Student: How does a small protein grip a surface where greasy side chains sit among long, positively charged arginines and lysines? That is the problem at this site on methylated-DNA--[protein]-cysteine S-methyltransferase.

The target sequence is: MTKIYRYIDLPIALIYSNDLNILLVSDGDFLTGLYFVGQKHMPILDSSYHEQQNCSIFDQTYQELTEYINGTRKEFTVPYRFTGTNFQEKVWSTISTIPYARVMSYKDIANLIFAPKSVRVVANTVARNTLSVIVPCHRVIGTDGRLTGYAGGLELKKKLLELEESYKDMIIL

The starting design, a 66-residue minibinder, is: EEINLVDIDEIEDFIVIRLLKEDDEIIYVISKKTGKVYLIEFDNPEVPMEEADKEVEEVIERAKKE

The two are predicted to dock like this:
């Protein structure tokens, strides 16, 4: 099945000196991937992938990410689709329920999917999130409050949490 | 005895299949070149994710020499 992709640079006031370089992937109708370039678990762009700049899904994703970074968007409306095992989709769907500026622990996720002793496997699945930011794995932390890991690195994870905390009570006029 | 498929990865010439049997993680590493199968089991839920990933990488590196 053919996949399309586009690289974008997201201007980030949260990030010290550089734009955030992001890989977007879509099947044409749904966003199927959002990755920080250089992260662990990047897709391999084999011959089934084709670069395409003109795509309404990518345009919408870029606009919504820009609004999120500026503090004017708390929820995403771009259509997206998981592409994973039933276990992975269960974990990622549960993560999707974490509200803006709220957190859950890896143990909370494990409990919610009825696998309470499987915290390490849940953490592994959280790290393999294919839709960073939109599926808010940055909102998953340790029970002791430690950030532990993030696809974009711990500094970015901290910045995203700080961004959300700083805008949690903002009323858009 | 419920077995759940967690994920399937392709790393170089290897297929990595991660399963959850009750609360135990089981990982099969399969060489596409030789068909050999390598098994990794984690009985200790306190093993950090980085150590589990490192063990998979070590198995792949060892398998390349075979």
């Amino acid at each position: 099945m053919t996949k399309i992709y586009r690289y974008i640079d997201l201007p980030i006031a949260l990030i010290y000196s550089n734009d955030l370089n992001i890989l977007l992937v879509s099947d044409g109708d749904f966003l199927t991937g959002l990755y920080f370039v250089g992260q662990k678990h990047m897709p391999i762009l084999d011959s089934s992938y084709h670069e395409q700049q003109n795509c309404s899904i990518f345009d919408q994703t870029y606009q919504e990410l820009t609004e999120y970074i500026n503090g004017t968007r708390k929820e995403f409306t771009v259509p997206y689709r998981f592409t994973g095992t039933n276990f992975q989709e269960k974990v990622w769907s549960t993560i999707s329920t974490i509200p803006y500026a709220r957190v859950m622990s890896y143990k909370d996720i494990a409990n919610l999917i009825f696998a309470p002793k499987s915290v390490r496997v849940v953490a592994n699945t959280v790290a393999r999130n294919t839709l960073s930011v939109i599926v808010p794995c940055h909102r998953v932390i340790g029970t002791d409050g430690r950030l532990t890991g993030y696809a974009g690195g711990l500094e970015l994870k901290k910045k995203l949490l700080e961004l959300e905390e700083s805008y949690k009570d903002m009323i858009i006029l | 005895e419920e077995i759940n498929l967690v994920d399937i990865d392709e790393i170089e010439d290897f297929i990595v299949i991660r399963l959850l049997k009750e609360d135990d993680e089981i990982i099969y590493v399969i060489s596409k070149k030789t068909g050999k199968v390598y098994l990794i089991e984690f009985d200790n839920p306190e093993v950090p994710m980085e150590e589990a990933d490192k063990e998979v990488e070590e198995v792949i590196e060892r398998a390349k020499k075979e």

Tutor: It has to cover the greasy parts while leaving the charges either water or a partner. Every complex we discuss is a computed model, and every outcome a prediction rather than a measurement.

Student: The first round is D9E, in the binder's first strand. The starting design has no reliable placement on the target, so D9 has no contacts to describe. What does the mutation do to affinity?

Tutor: It raises predicted affinity and is carried forward. E9 hydrogen-bonds to target H41 and lies against target R128, forming a salt bridge. The charge is unchanged, so the extra methylene probably supplies useful reach.

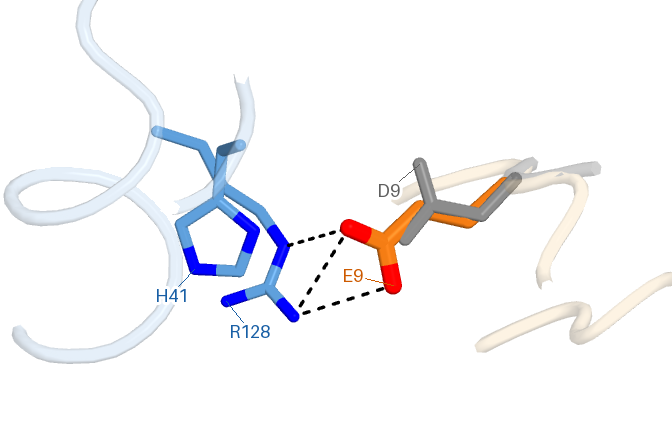
D9E, with the old side chain in gray, the new in orange, and target H41 and R128 in blue. Each close-up shows one of several predicted models, with close polar atoms joined by dashes; the description keeps to bonds found in a majority of the models.

Student: Binder N4, in the same strand, has no steady contact, while M49, in the helix, rests on target A123 and N124. What would you expect from N4E+M49A?

Tutor: Expect stronger binding, probably, and both mutations stay. E4 lies against target F87 and pairs with target K90. A49 still touches target A123, and binder D53 gains a hydrogen bond to target N124. The new salt bridge may help, or the smaller alanine may let the helix settle.

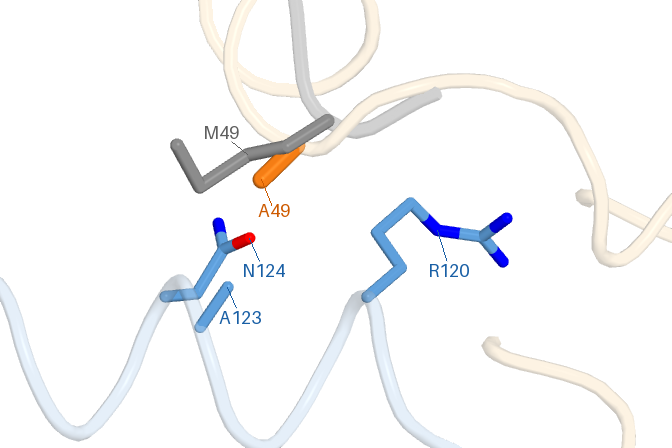
M49A beside target R120, A123 and N124.

Student: Binder E9 pairs with target R128, and loop residue P45 grazes target K117 and R120. Imagine the best design so far with only E9Q+P45L added. How does it compare?

Tutor: Its predicted affinity is lower, so the pair is dropped. Q9 only brushes target R128, and L45 rests on target S118. At target R120, binder E25 gains contact while binder N44 loses a backbone hydrogen bond. The missing salt bridge is a plausible cause, though replacing proline may also matter.

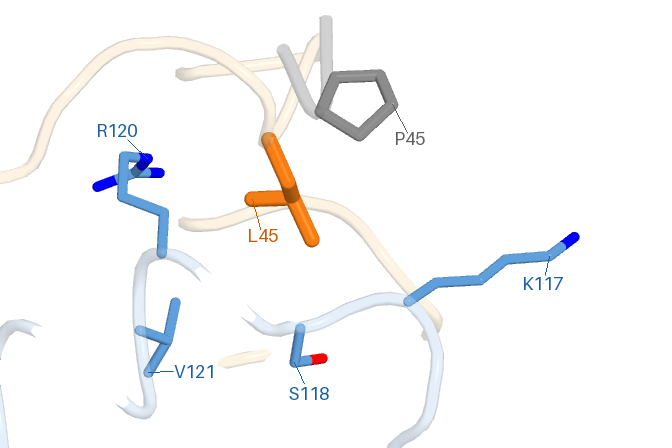
P45L with target K117, S118, R120 and V121.

Student: Binder D7, in the first strand, touches and hydrogen-bonds to target Q88 and forms a salt bridge with target R128. Does D7N make the binder stick better?

Tutor: Yes, predicted binding improves, and N7 is kept. It exchanges those contacts for a hydrogen bond to target N124. An amide can donate hydrogen bonds as well as accept them, which may suit this spot better than a charge.

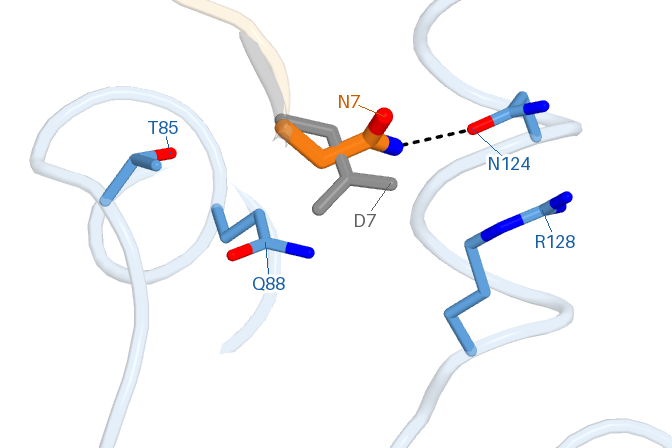
D7N among target T85, Q88, N124 and R128.

Student: Binder V6, next door, sits against target F87 and V121, with a backbone hydrogen bond to target T85. Binder P45 now has one to target R120. Is V6T+P45Q tolerated without loss of affinity?

Tutor: No, predicted affinity falls, and neither stays. T6 keeps valine's contacts, but Q45 merely skims target K117. Binder N7 switches from target N124 to Q88, and binder E9 and L20 lose their packing against target R128 and F87, respectively. A hydroxyl may be unwelcome in this greasy patch, or the loop may need proline's stiffness.

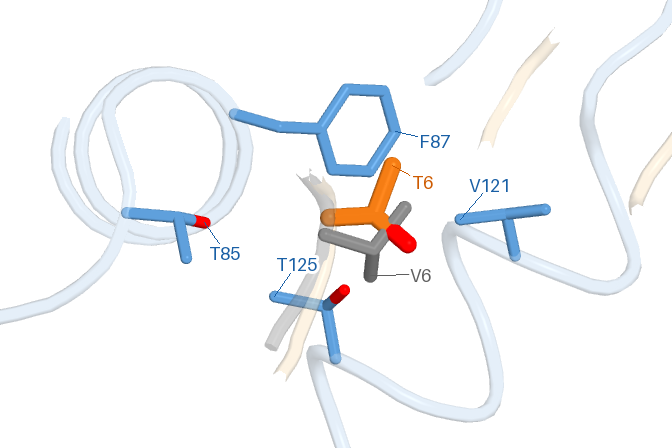
V6T with target T85, F87, V121 and T125.

Student: So binder V6 remains on target F87 and V121. Binder R18, in the second strand, is near the like charge of target R128. What does V6W+R18H do to affinity?

Tutor: It lowers predicted affinity sharply and is discarded. No reliable placement emerges, so there are no new contacts to read. Tryptophan may be too bulky for valine's place, but histidine's share is unknown.

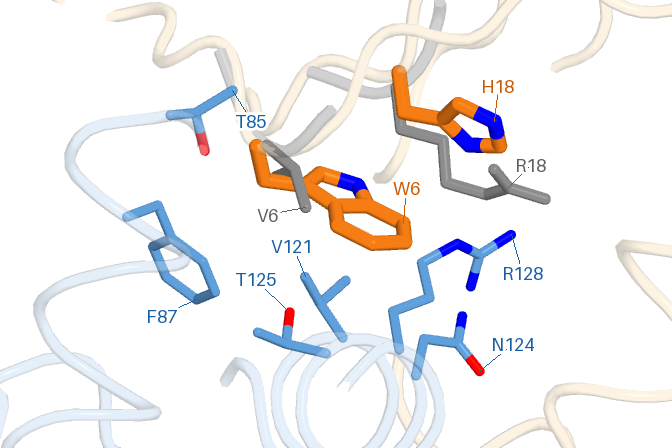
V6W+R18H with target T85, F87, V121, N124, T125 and R128.

Student: In the binder's loops, E22 has no lasting contact and N44 just brushes target R120. What would you expect from E22G+N44D?

Tutor: Expect tighter binding, and this becomes the best design so far. D44 makes a backbone hydrogen bond to target R120, while G22 has no steady partner. A negative charge may suit the arginine's surroundings, and glycine may ease a turn, but their effects cannot be separated.

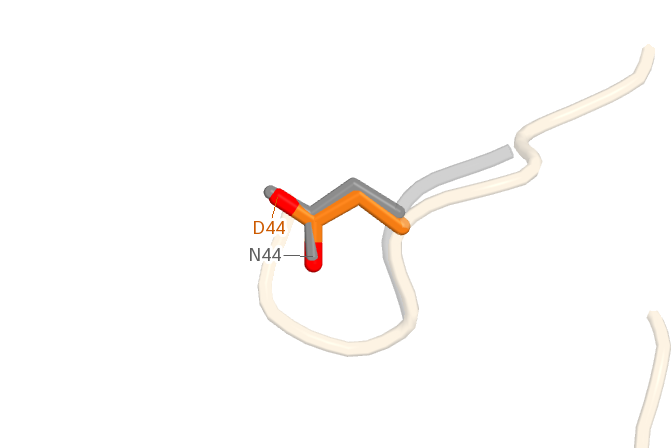
N44D, with no target residue near enough to draw.

Student: Binder L5, in the first strand, leans on target T85, and loop residue V47 has a backbone hydrogen bond to target R120. How would a version differing only by L5W+V47E compare?

Tutor: Its modelled affinity is far lower, with no dependable bound arrangement, so it is set aside. Tryptophan might crowd the strand, or glutamate might disturb the loop.

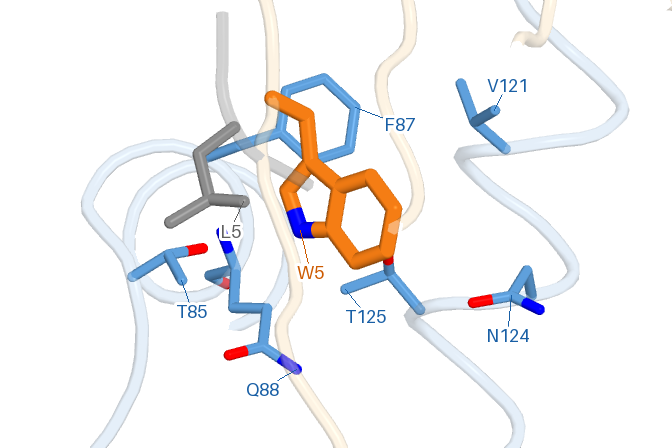
L5W laid onto the earlier design's pose, with target T85, F87, Q88, V121, N124 and T125.

Student: Binder E25, in the third strand, pairs with target R120 and touches target V121. E50, in the binder's helix, grazes target T148 and G149. Does E25Y+E50L improve binding?

Tutor: No, predicted binding is much worse, and both glutamates stay. The variant finds no convincing position on the target. Removing two acids near a positive surface, one of them in a salt bridge, is a likely reason.

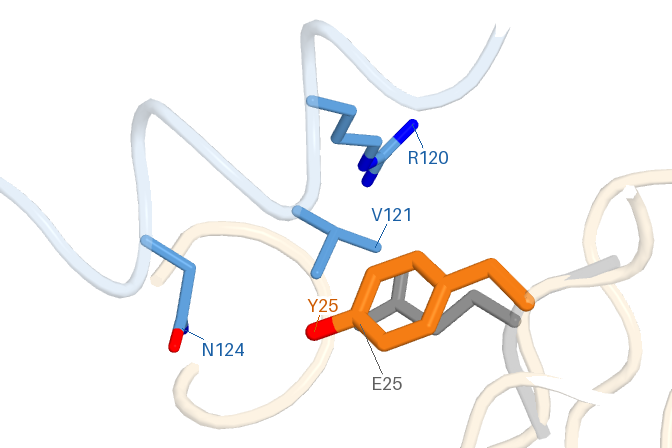
E25Y beside target R120, V121 and N124.

Student: Neither binder I26, in the third strand, nor E46, in a loop, steadily touches the target. Is I26K+E46D tolerated?

Tutor: Yes, and predicted affinity even improves, so both are adopted. Neither K26 nor D46 makes a steady contact, so the contacts do not explain the gain.

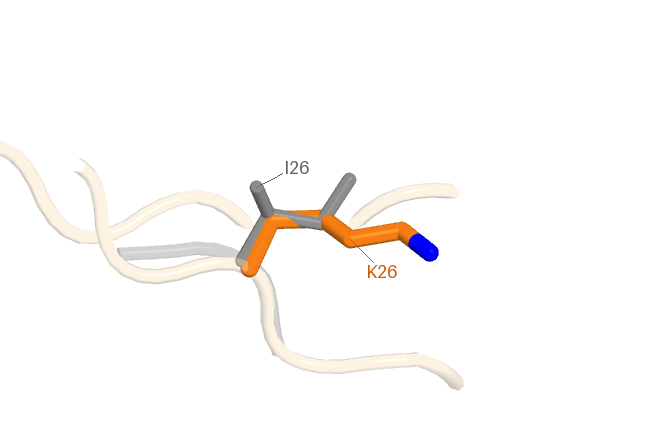
I26K, with no target residue close enough to show.

Student: Binder V6 still meets target T85, F87 and V121. What does V6Y alone do to affinity?

Tutor: It lowers predicted affinity greatly, so valine stays. Y6 keeps those contacts and reaches target N124, while binder N7 loses its hydrogen bond to that residue. The large ring probably intrudes on its neighbor's interaction, so touching more of the target need not mean fitting it better.

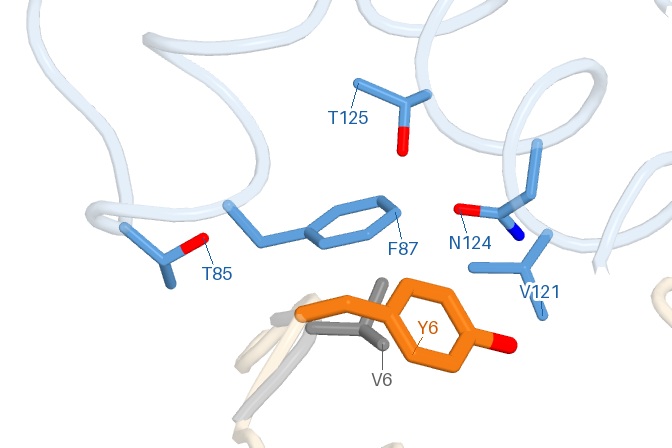
V6Y with target T85, F87, V121, N124 and T125.

Student: Binder E4 lies against target F87 and forms a salt bridge with target K90. What would you expect from E4Q?

Tutor: Expect roughly unchanged binding, and the best design so far keeps E4. Q4 hydrogen-bonds to target K90. Binder L5 gains a backbone hydrogen bond to target T85, and binder E50 a salt bridge with target K40. Together these may offset what is lost.

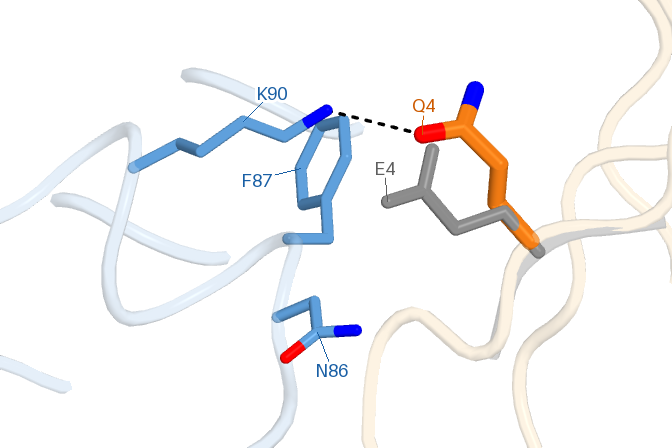
E4Q near target N86, F87 and K90.

Student: Binder V6 rests on target F87 and V121, and binder A49 on target A123 and N124. Imagine changing only V6H+A49T. How does affinity compare?

Tutor: It is predicted to be far lower, and the pair is rejected. Both positions keep their contacts, and H6 adds hydrogen bonds to target N124 and T125, but binder L20 comes away from target S118. Burying a larger, polar ring may cost more than those bonds repay, and threonine may also suit the helix poorly.

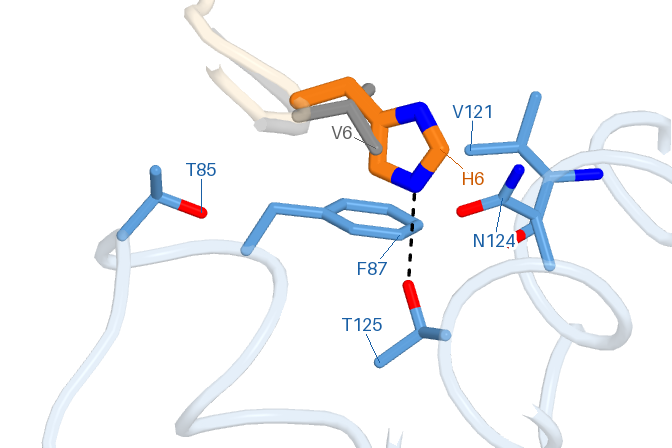
V6H among target T85, F87, V121, N124 and T125.

Student: In the binder's second strand, R18 remains near target R128, and L20 covers target F87, S118 and V121. Does R18Y+L20V make it stick better?

Tutor: No, computed binding is far weaker, so neither is kept. Y18 lies against target V121 and N124, but V20 reaches only target F87. Binder E4 and E25 gain contacts, while binder N7 loses its bond to target N124 and binder E9 its packing on target R128. A shortened side chain or an intruding ring may outweigh any relief from charge repulsion.

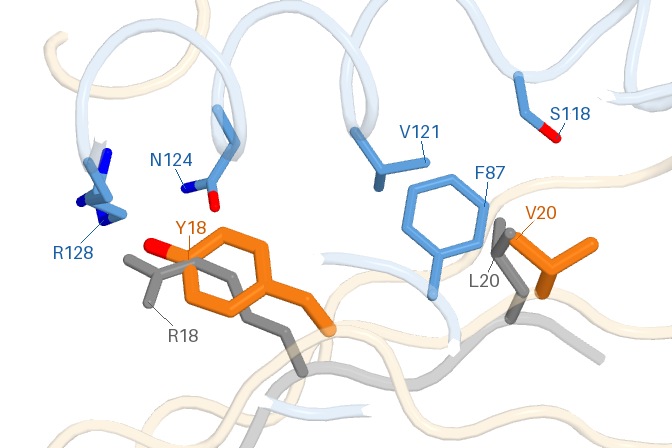
R18Y+L20V with target F87, S118, V121, N124 and R128.

Student: Binder E9 both lies along target R128 and pairs with its charge. Is the reversal E9D tolerated without loss?

Tutor: No, predicted affinity drops, and E9 stays. D9 keeps the salt bridge but loses the packing, and binder D53 loses its own bridge to target R128. As in the first round, length seems to matter beyond charge.

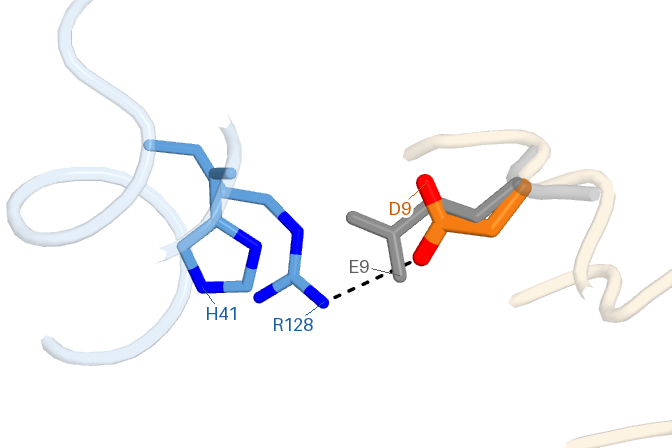
E9D beside target H41 and R128.

Student: Binder loop residues E2 and P48 do little at the interface: the first has no steady contact, and the second skims target R120. What does E2K+P48D do to affinity?

Tutor: It raises predicted affinity, and both are carried forward. K2 has no steady partner and D48 still only skims target R120, so the contacts offer no explanation. Longer-range attraction between aspartate and arginine is one possibility.

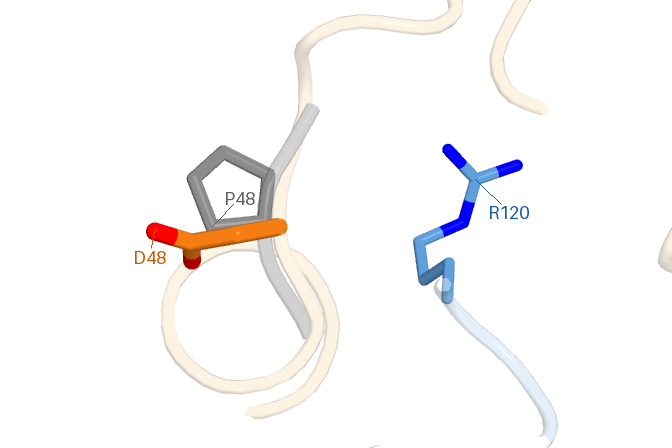
P48D near target R120.

Student: Binder V6 sits on target F87 and V121, and loop residue F42 lies against target R120. What would you expect from V6N+F42D?

Tutor: Expect much weaker binding, with no trustworthy placement, so both are dropped. Each mutation makes a nonpolar contact residue polar, which probably undermines packing, though either could dominate.

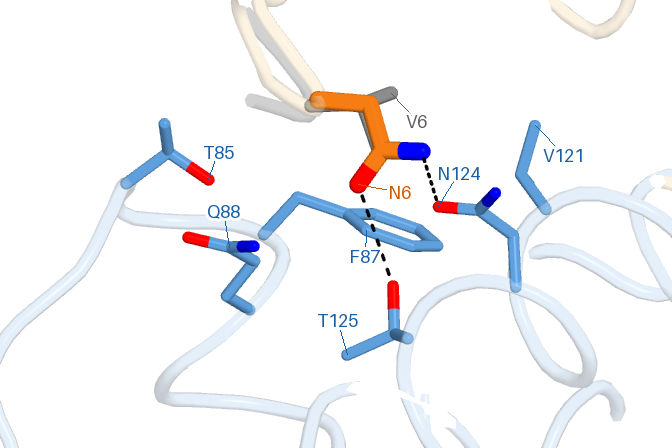
V6N with target T85, F87, Q88, V121, N124 and T125.

Student: Which design is best overall?

Tutor: The one carrying E2K+N4E+D7N+D9E+E22G+I26K+N44D+E46D+P48D+M49A. It is predicted to bind far better than the start, with a confidently modelled interface.

Its sequence is: EKIELVNIEEIEDFIVIRLLKGDDEKIYVISKKTGKVYLIEFDDPDVDAEEADKEVEEVIERAKKE

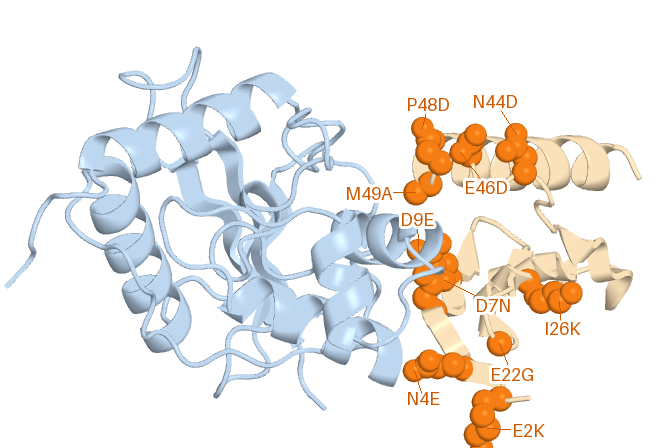
The whole final complex, with the target pale blue, the binder pale orange, and side chains that differ from the start as orange spheres.

Student: What does this target want from a binder?

Tutor: The predictions favor a nonpolar center, with binder V6 and L20 covering target F87 and V121, and a backbone hydrogen bond from V6 to target T85. Beside it, single mutations favor a neutral amide at binder position 7 for target N124, and glutamate's length at position 9 for target R128. At position 4, glutamate or glutamine serves target K90 about equally.

Less directly, they favor surrounding target R120 with the acid of binder E25, the ring of F42 and the backbone of V47. In the binder's helix, a small A49 meets target A123 and N124, and D53 pairs with target R128.

They disfavor tyrosine at binder position 6, and every other bulky or polar replacement there also fares worse, though always alongside another mutation. With that same caveat, they advise against enlarging binder L5, shortening L20, or replacing E25, F42, P45 or V47.